The binder covers a patch of a nuclear transport factor 2 family protein from an Acidobacteriota bacterium, where a short helix lies beside the edge of a β-sheet and flanking loops. This surface mixes hydrophobic side chains with charged groups and exposed backbone. All structures and binding changes here come from computational prediction, and none was measured at the bench.

Target: MEKTAMRTWRLVLGVVLVGFGIGYLSAQDRGSPGELTAQDRLDIQDLYWRYAHGQNFADAELFASAFSEDGVFRVSPTRAAVGRDEIAELIAGSFAGRVGDSGRRHWQNGWRITPSPEGARGRVYWLVFDVGKGDPVPGLPVDGRRGPQFRSTGVYEDVYVRTSEGWRIQSRMLNWDEAPAD

Starting binder: MDEKIETRFFMLFSENGQPGVDLDAAFLYFSRHHPDFPATEENRARFRRMGAEFLREHGHRFR

Modelled complex:
Amino acid sequence: MEKTAMRTWRLVLGVVLVGFGIGYLSAQDRGSPGELTAQDRLDIQDLYWRYAHGQNFADAELFASAFSEDGVFRVSPTRAAVGRDEIAELIAGSFAGRVGDSGRRHWQNGWRITPSPEGARGRVYWLVFDVGKGDPVPGLPVDGRRGPQFRSTGVYEDVYVRTSEGWRIQSRMLNWDEAPAD
Amino acid sequence: MDEKIETRFFMLFSENGQPGVDLDAAFLYFSRHHPDFPATEENRARFRRMGAEFLREHGHRFR
């Protein structure tokens, strides 16, 4: 029989068979505790696109909307922004005054999403290119080389939670891959 | 407060730092963008110290 207990108080009908399982497949669609449905995985992946799209096109509100209301964006072991307002302010500052396009292309790939007591956890790789933006920022010169250039890579360690708005990033920690000193 | 300023500095330079950074010009940009870090001489000195430390610790990212 499956399975984890089917617990829908709405439809605890016992066993009348047969023939009338028709309208109540919603309990089967919920998934078991400790499992994620295909839709759950797609909804979590949409957060990656909100995150990347917000950064790439200088949309701090879209970026922050990927996080839960009390979400944590940890950019290093000792540095974090907490809550959507702080997260939006932090990422907007990183646009360096650019509007509509930050000059960066953030790519995410290789994600591994697993169930967890909080909802789900993820490990995701990032790759960032500088696409040779023409809008210089005083004091932060633009690379004079043409074409896209590698900027950074690393690993996100994520916690996801279900909220009244759907799935959201409860915390994302950036683990930067750095070249050895020297 | 210092932690928030350091976080904003870290993210700005992680996303935009390159060889040839002019810390005085970047300071004026940063202070304009962050009203809680106004363009005072004290904050200029702090910014230059943060910049020197960042470039020493993470400057290899830009080579």

The binder is a 63-residue minibinder with three helices. Initially, its first helix runs across target Phe73, Val75, Leu90 and Trp176, its second lies near the target loop around Leu140, and its third reaches Glu178. Every edit is to the binder, and each mutant is built on and compared with the incumbent, the best design so far. Edits are carried forward only when their mutant takes that place.

The first mutant combines p.Arg8His, p.Phe10Trp and p.Arg61Tyr. Arg8 forms a salt bridge with target Glu89 and touches Leu90; Phe10 rests against Val75, Ser76, Arg79 and Trp176; and Arg61 touches Trp176 while pairing with Glu178. The mutant ranks better and becomes the incumbent. His8 and Trp10 keep the same neighbours, while Tyr61 hydrogen-bonds to the backbone of target Asp177 and Glu178. Added aromatic surface may outweigh the lost salt bridges, but no single edit can take the credit.

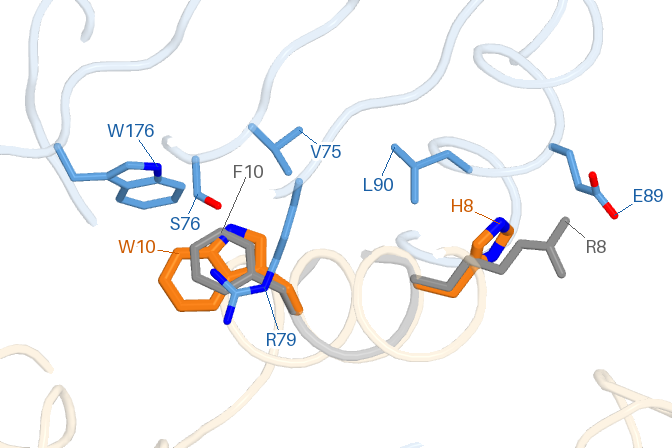
Edits p.Phe10Trp and p.Arg8His with target Val75, Ser76, Arg79, Glu89, Leu90 and Trp176; old side chains are gray, new ones orange and target residues blue. These views use one predicted model apiece and draw its polar contacts as dashes; only those that persist from model to model count as bonds in the text.

Near the binder's C-terminus, p.Phe62Met replaces a ring that leans on target Arg151. Predicted affinity falls. Met62 finds no lasting partner, suggesting that a flexible chain cannot substitute for a flat ring against arginine.

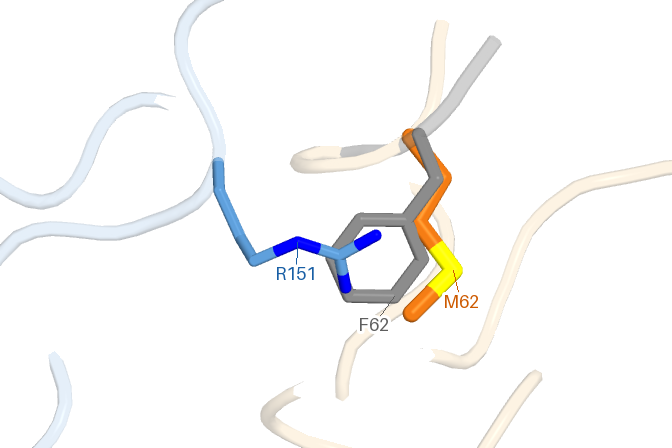
Edit p.Phe62Met with target Arg151.

In helix 2, p.Ala25Ile enlarges a residue touching target Pro141. This mutant ranks far worse. Ile25 meets Pro138 and Gly139 instead, and its branched bulk may crowd the target loop.

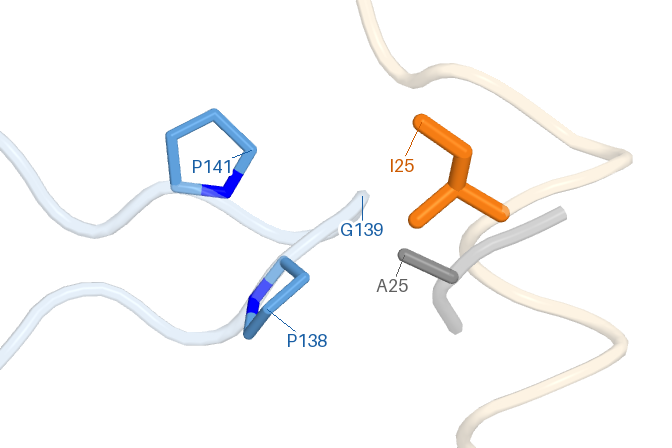
Edit p.Ala25Ile with target Pro138, Gly139 and Pro141.

Next, p.Phe62Tyr adds a hydroxyl to the ring beside target Arg151. The edit is predicted to impair binding. Tyr62 only grazes the arginine, and binder Phe13 loses its backbone hydrogen bond to it, so a ring alone seems insufficient.

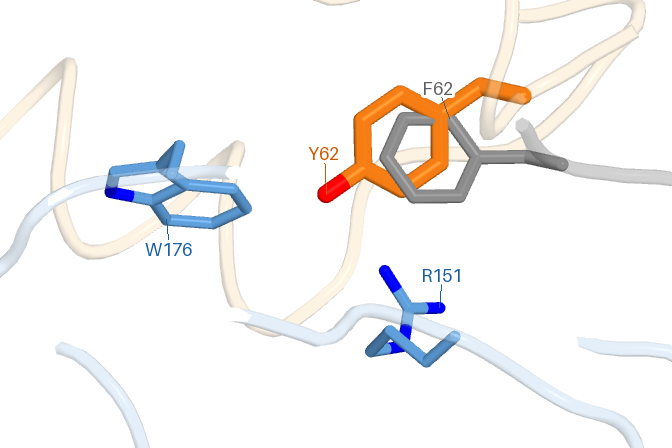
Edit p.Phe62Tyr with target Arg151 and Trp176.

In the loop after helix 1, p.Gln18Trp replaces a residue that touches target Val142 and hydrogen-bonds to Arg145. The mutant is predicted to bind more weakly. Trp18 merely brushes Asp143, apparently surrendering a polar contact without finding a pocket.

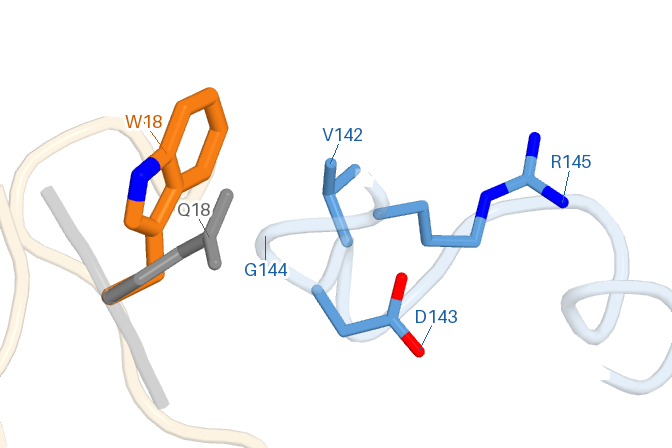
Edit p.Gln18Trp with target Val142, Asp143, Gly144 and Arg145.

At the end of helix 1, p.Asn16Phe removes an amide that touches target Leu140 and hydrogen-bonds to Arg98, Arg104 and the Ser94 backbone. Predicted affinity drops sharply. Phe16 lies against Phe95, Ala96, Leu140 and both arginines, but this packing probably cannot repay the lost hydrogen bonds.

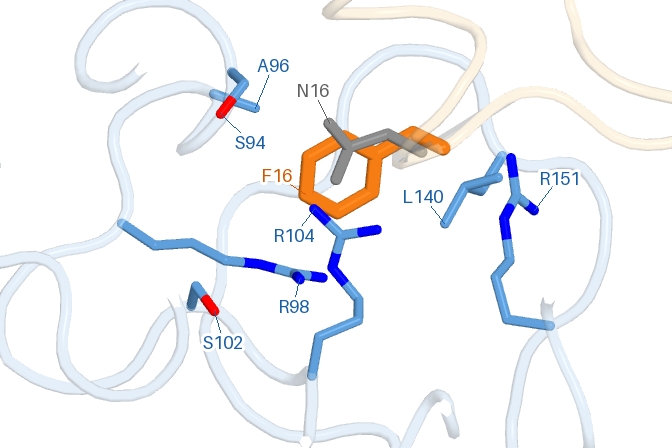
Edit p.Asn16Phe with target Ser94, Ala96, Arg98, Arg104, Leu140 and Arg151.

With p.Asn16His, a polar ring replaces that same hydrogen-bonding amide. The mutant ranks worse. His16 retains the bond to the Ser94 backbone but loses those to the arginines. Asparagine seems to suit this site because its compact amide can donate and accept hydrogen bonds at once.

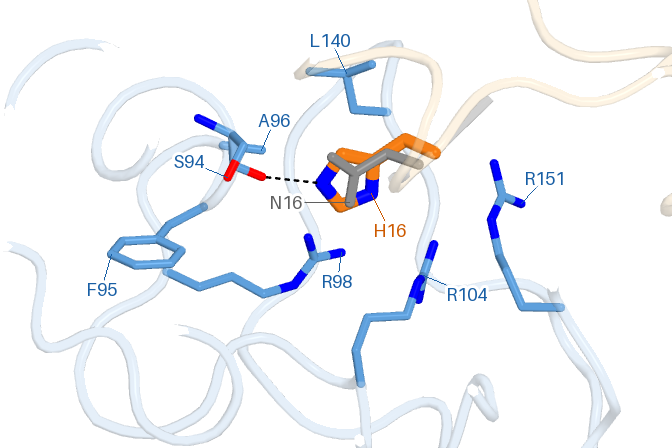
Edit p.Asn16His with target Ser94, Ala96, Arg98, Arg104 and Leu140.

The neighbouring p.Gly17Ser adds a side chain to a loop residue whose backbone hydrogen-bonds to target Arg151. It is expected to reduce affinity. That bond survives, but the one from binder Phe13 disappears. The turn may need a backbone shape that glycine adopts most easily.

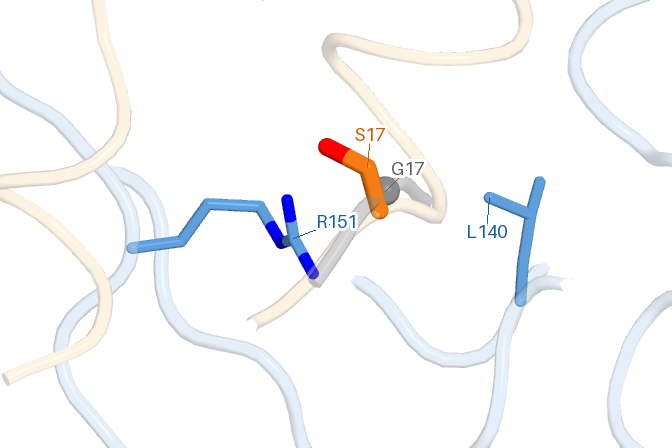
Edit p.Gly17Ser with target Leu140 and Arg151.

Back in helix 1, p.Leu12Gln puts an amide in place of a hydrophobic group touching target Ala96 and Leu140. Predicted affinity rises, and this mutant becomes the incumbent. Gln12 hydrogen-bonds to the backbone of target Gly93, and the whole binder shifts. Its Glu3 and Glu6 now reach Arg79, the latter through a salt bridge, while Phe13 and Ser14 lose their backbone bonds to Arg151. The gain may owe as much to this repositioning as to the new bond.

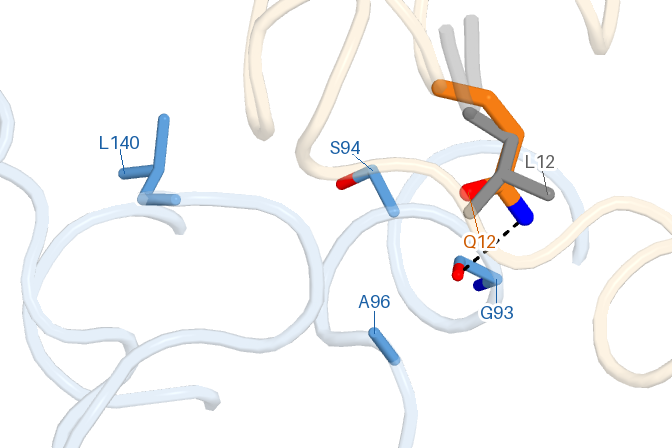
Edit p.Leu12Gln with target Gly93, Ser94, Ala96 and Leu140.

The edit p.Met11Ile alters the residue nestled among target Phe73, Val75 and Leu90. The ranking is essentially unchanged, so Met11 stays. Ile11 touches the same residues, suggesting that this hydrophobic patch accepts more than one shape.

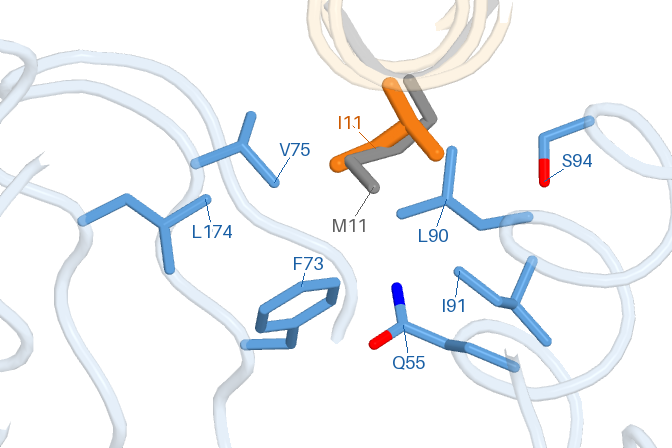
Edit p.Met11Ile with target Phe73, Val75, Leu90 and surrounding residues.

Another mutant joins p.His8Asn, p.Trp10His and p.His60Arg. His8 touches target Glu89 and Leu90, Trp10 covers the site between Val75 and Trp176, and His60 contacts Glu178 and shares a backbone hydrogen bond with Ala179. It ranks far worse. No reliable binding arrangement emerges, so its contacts cannot be read. Shrinking the tryptophan is a plausible cause, but the edits cannot be separated.

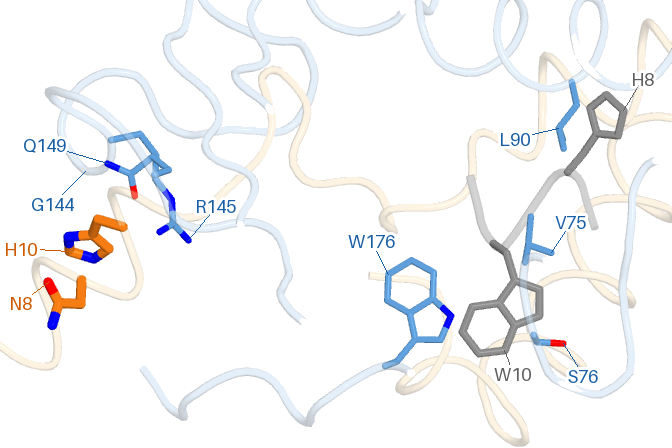
Edits p.Trp10His and p.His8Asn, overlaid on the incumbent's pose, with target Val75, Ser76, Leu90 and Trp176.

Near the N-terminus, p.Glu3Ile changes a helix 1 residue resting against target Arg79. The edit is predicted to impair binding severely. The binder's placement becomes uncertain, and losing this modest contact does not explain so large an effect.

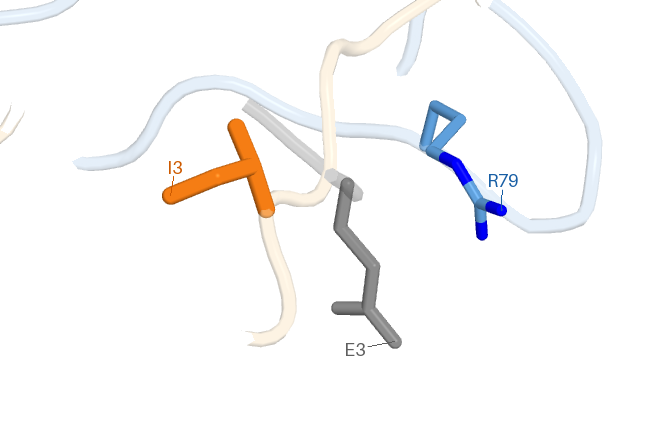
Edit p.Glu3Ile, overlaid on the incumbent's pose, with target Arg79.

In helix 2, p.Tyr29Phe removes the hydroxyl from a residue that now lies against target Glu89 and Gly93 and hydrogen-bonds to their backbone. Predicted affinity holds about level, and Tyr29 stays. Phe29 still covers both residues and adds Ala92, so the hydroxyl appears dispensable.

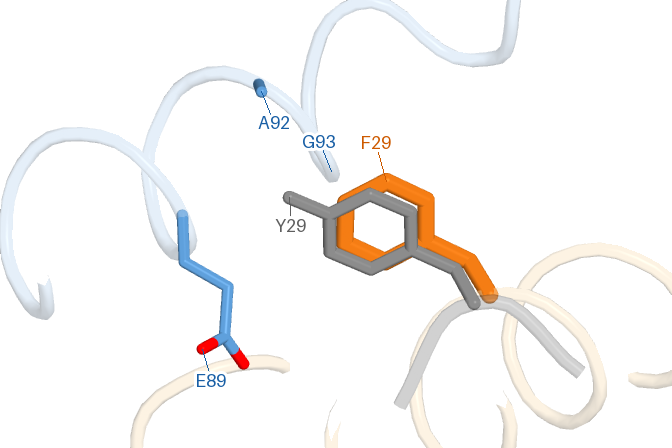
Edit p.Tyr29Phe with target Glu89, Ala92 and Gly93.

The edit p.Lys4Arg swaps the positive group that forms a salt bridge with target Glu86. The mutant ranks about the same and is set aside. Arg4 makes no persistent contact, which suggests that this bridge contributes little.

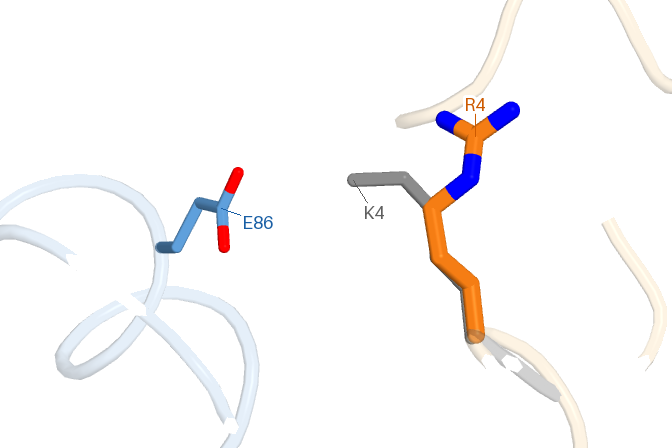
Edit p.Lys4Arg with target Glu86.

The next mutant carries p.Lys4Phe, p.Trp10Phe and p.Tyr29Arg, changing the partner of target Glu86, the ring between Val75 and Trp176, and the ring over Glu89 and Gly93. It is predicted to bind more weakly. Phe4 touches Ala81, Glu86 and Glu89; Phe10 keeps its site and adds Pro180; and Arg29 moves to Ala96. Binder Glu3 and Glu6 also lose hold of Arg79. Any of these changes could contribute.

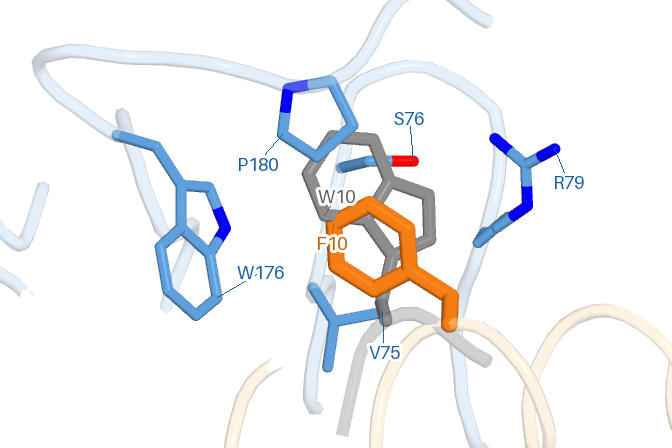
Edit p.Trp10Phe with target Val75, Ser76, Arg79, Trp176 and Pro180.

In the loop after helix 1, p.Pro19Asp replaces a residue that only skims target Pro138, Gly139 and Leu140. The edit is expected to enhance affinity, and its mutant becomes the incumbent. Asp19 has no stable partner on the target, and binder Arg63 loses a salt bridge with Asp182. The contacts leave the gain unexplained, though the binder's loop may settle more comfortably without proline.

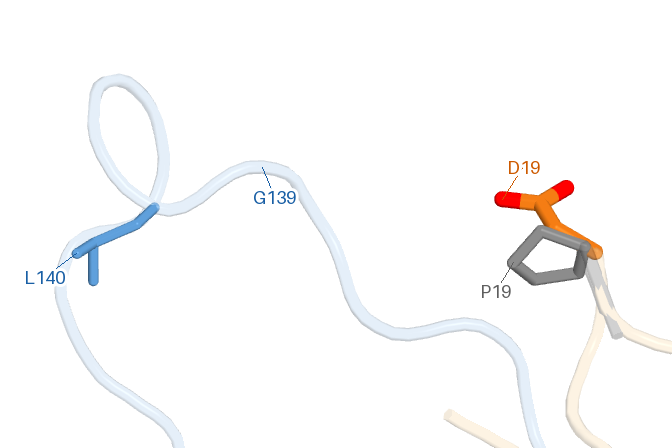
Edit p.Pro19Asp with target Gly139 and Leu140.

With p.Glu3Ser, the residue beside target Arg79 becomes small and neutral. Predicted binding scarcely changes, so Glu3 stays. Ser3 still touches the arginine. Negative charge therefore seems unnecessary here, and the earlier result may reflect isoleucine's hydrophobic, branched side chain.

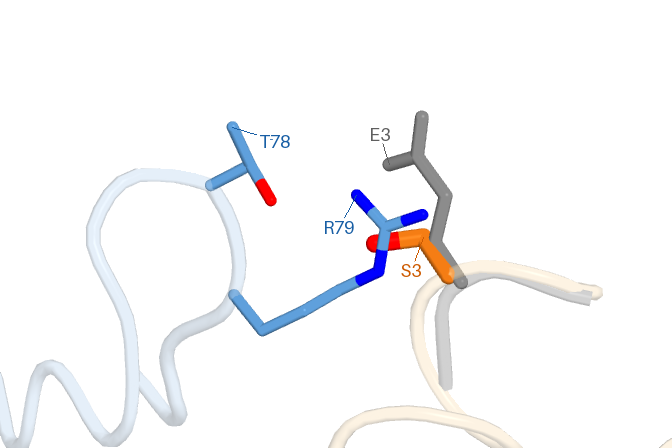
Edit p.Glu3Ser with target Thr78 and Arg79.

The edit p.Phe62Tyr returns in the present incumbent, where Phe62 rests on target Trp176. It ranks far worse. Tyr62 makes only glancing contact with Arg151, binder His60 loses Glu178 and Ala179, and Gln12 loses its hydrogen bond to Gly93. Accommodating the hydroxyl may unseat the binder's tail and disturb more distant contacts.

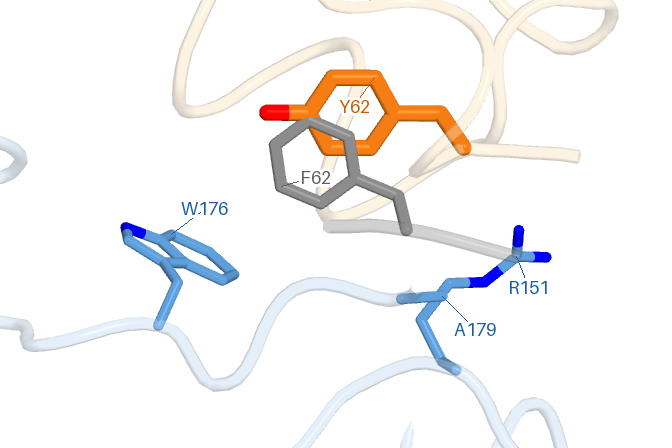
Edit p.Phe62Tyr with target Arg151, Trp176 and Ala179.

The best design overall carries p.Arg8His, p.Phe10Trp, p.Leu12Gln, p.Pro19Asp and p.Arg61Tyr. It ranks far better than the starting binder, and its interface is predicted with confidence.

Final binder: MDEKIETHFWMQFSENGQDGVDLDAAFLYFSRHHPDFPATEENRARFRRMGAEFLREHGHYFR

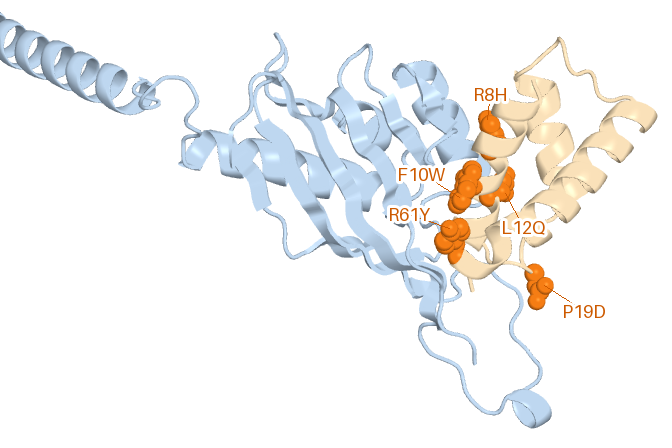
The final complex, with the target pale blue, the binder pale orange and side chains that differ from the start as orange spheres.

The predictions favor a binder whose first helix carries both hydrophobic and polar contacts. Position 11 takes methionine or isoleucine against target Phe73, Val75 and Leu90. Position 10 holds a large aromatic beside Val75 and Trp176, although tryptophan there, like His8 and Tyr61, was favored only as part of a group. Amides suit the polar side, with Gln12 reaching the Gly93 backbone and Asn16 linking Ser94, Arg98 and Arg104. At the binder's tail, phenylalanine is preferred at 62, joining Tyr61 against target Trp176.

Elsewhere, the predictions favor aspartate over proline at binder position 19 and tolerate either tyrosine or phenylalanine at 29, lysine or arginine at 4, and glutamate or serine at 3. They argue against isoleucine at 3 and against methionine or tyrosine at 62. On evidence from before the binder shifted, they also advise avoiding rings at 16, serine at 17, tryptophan at 18 and isoleucine at 25.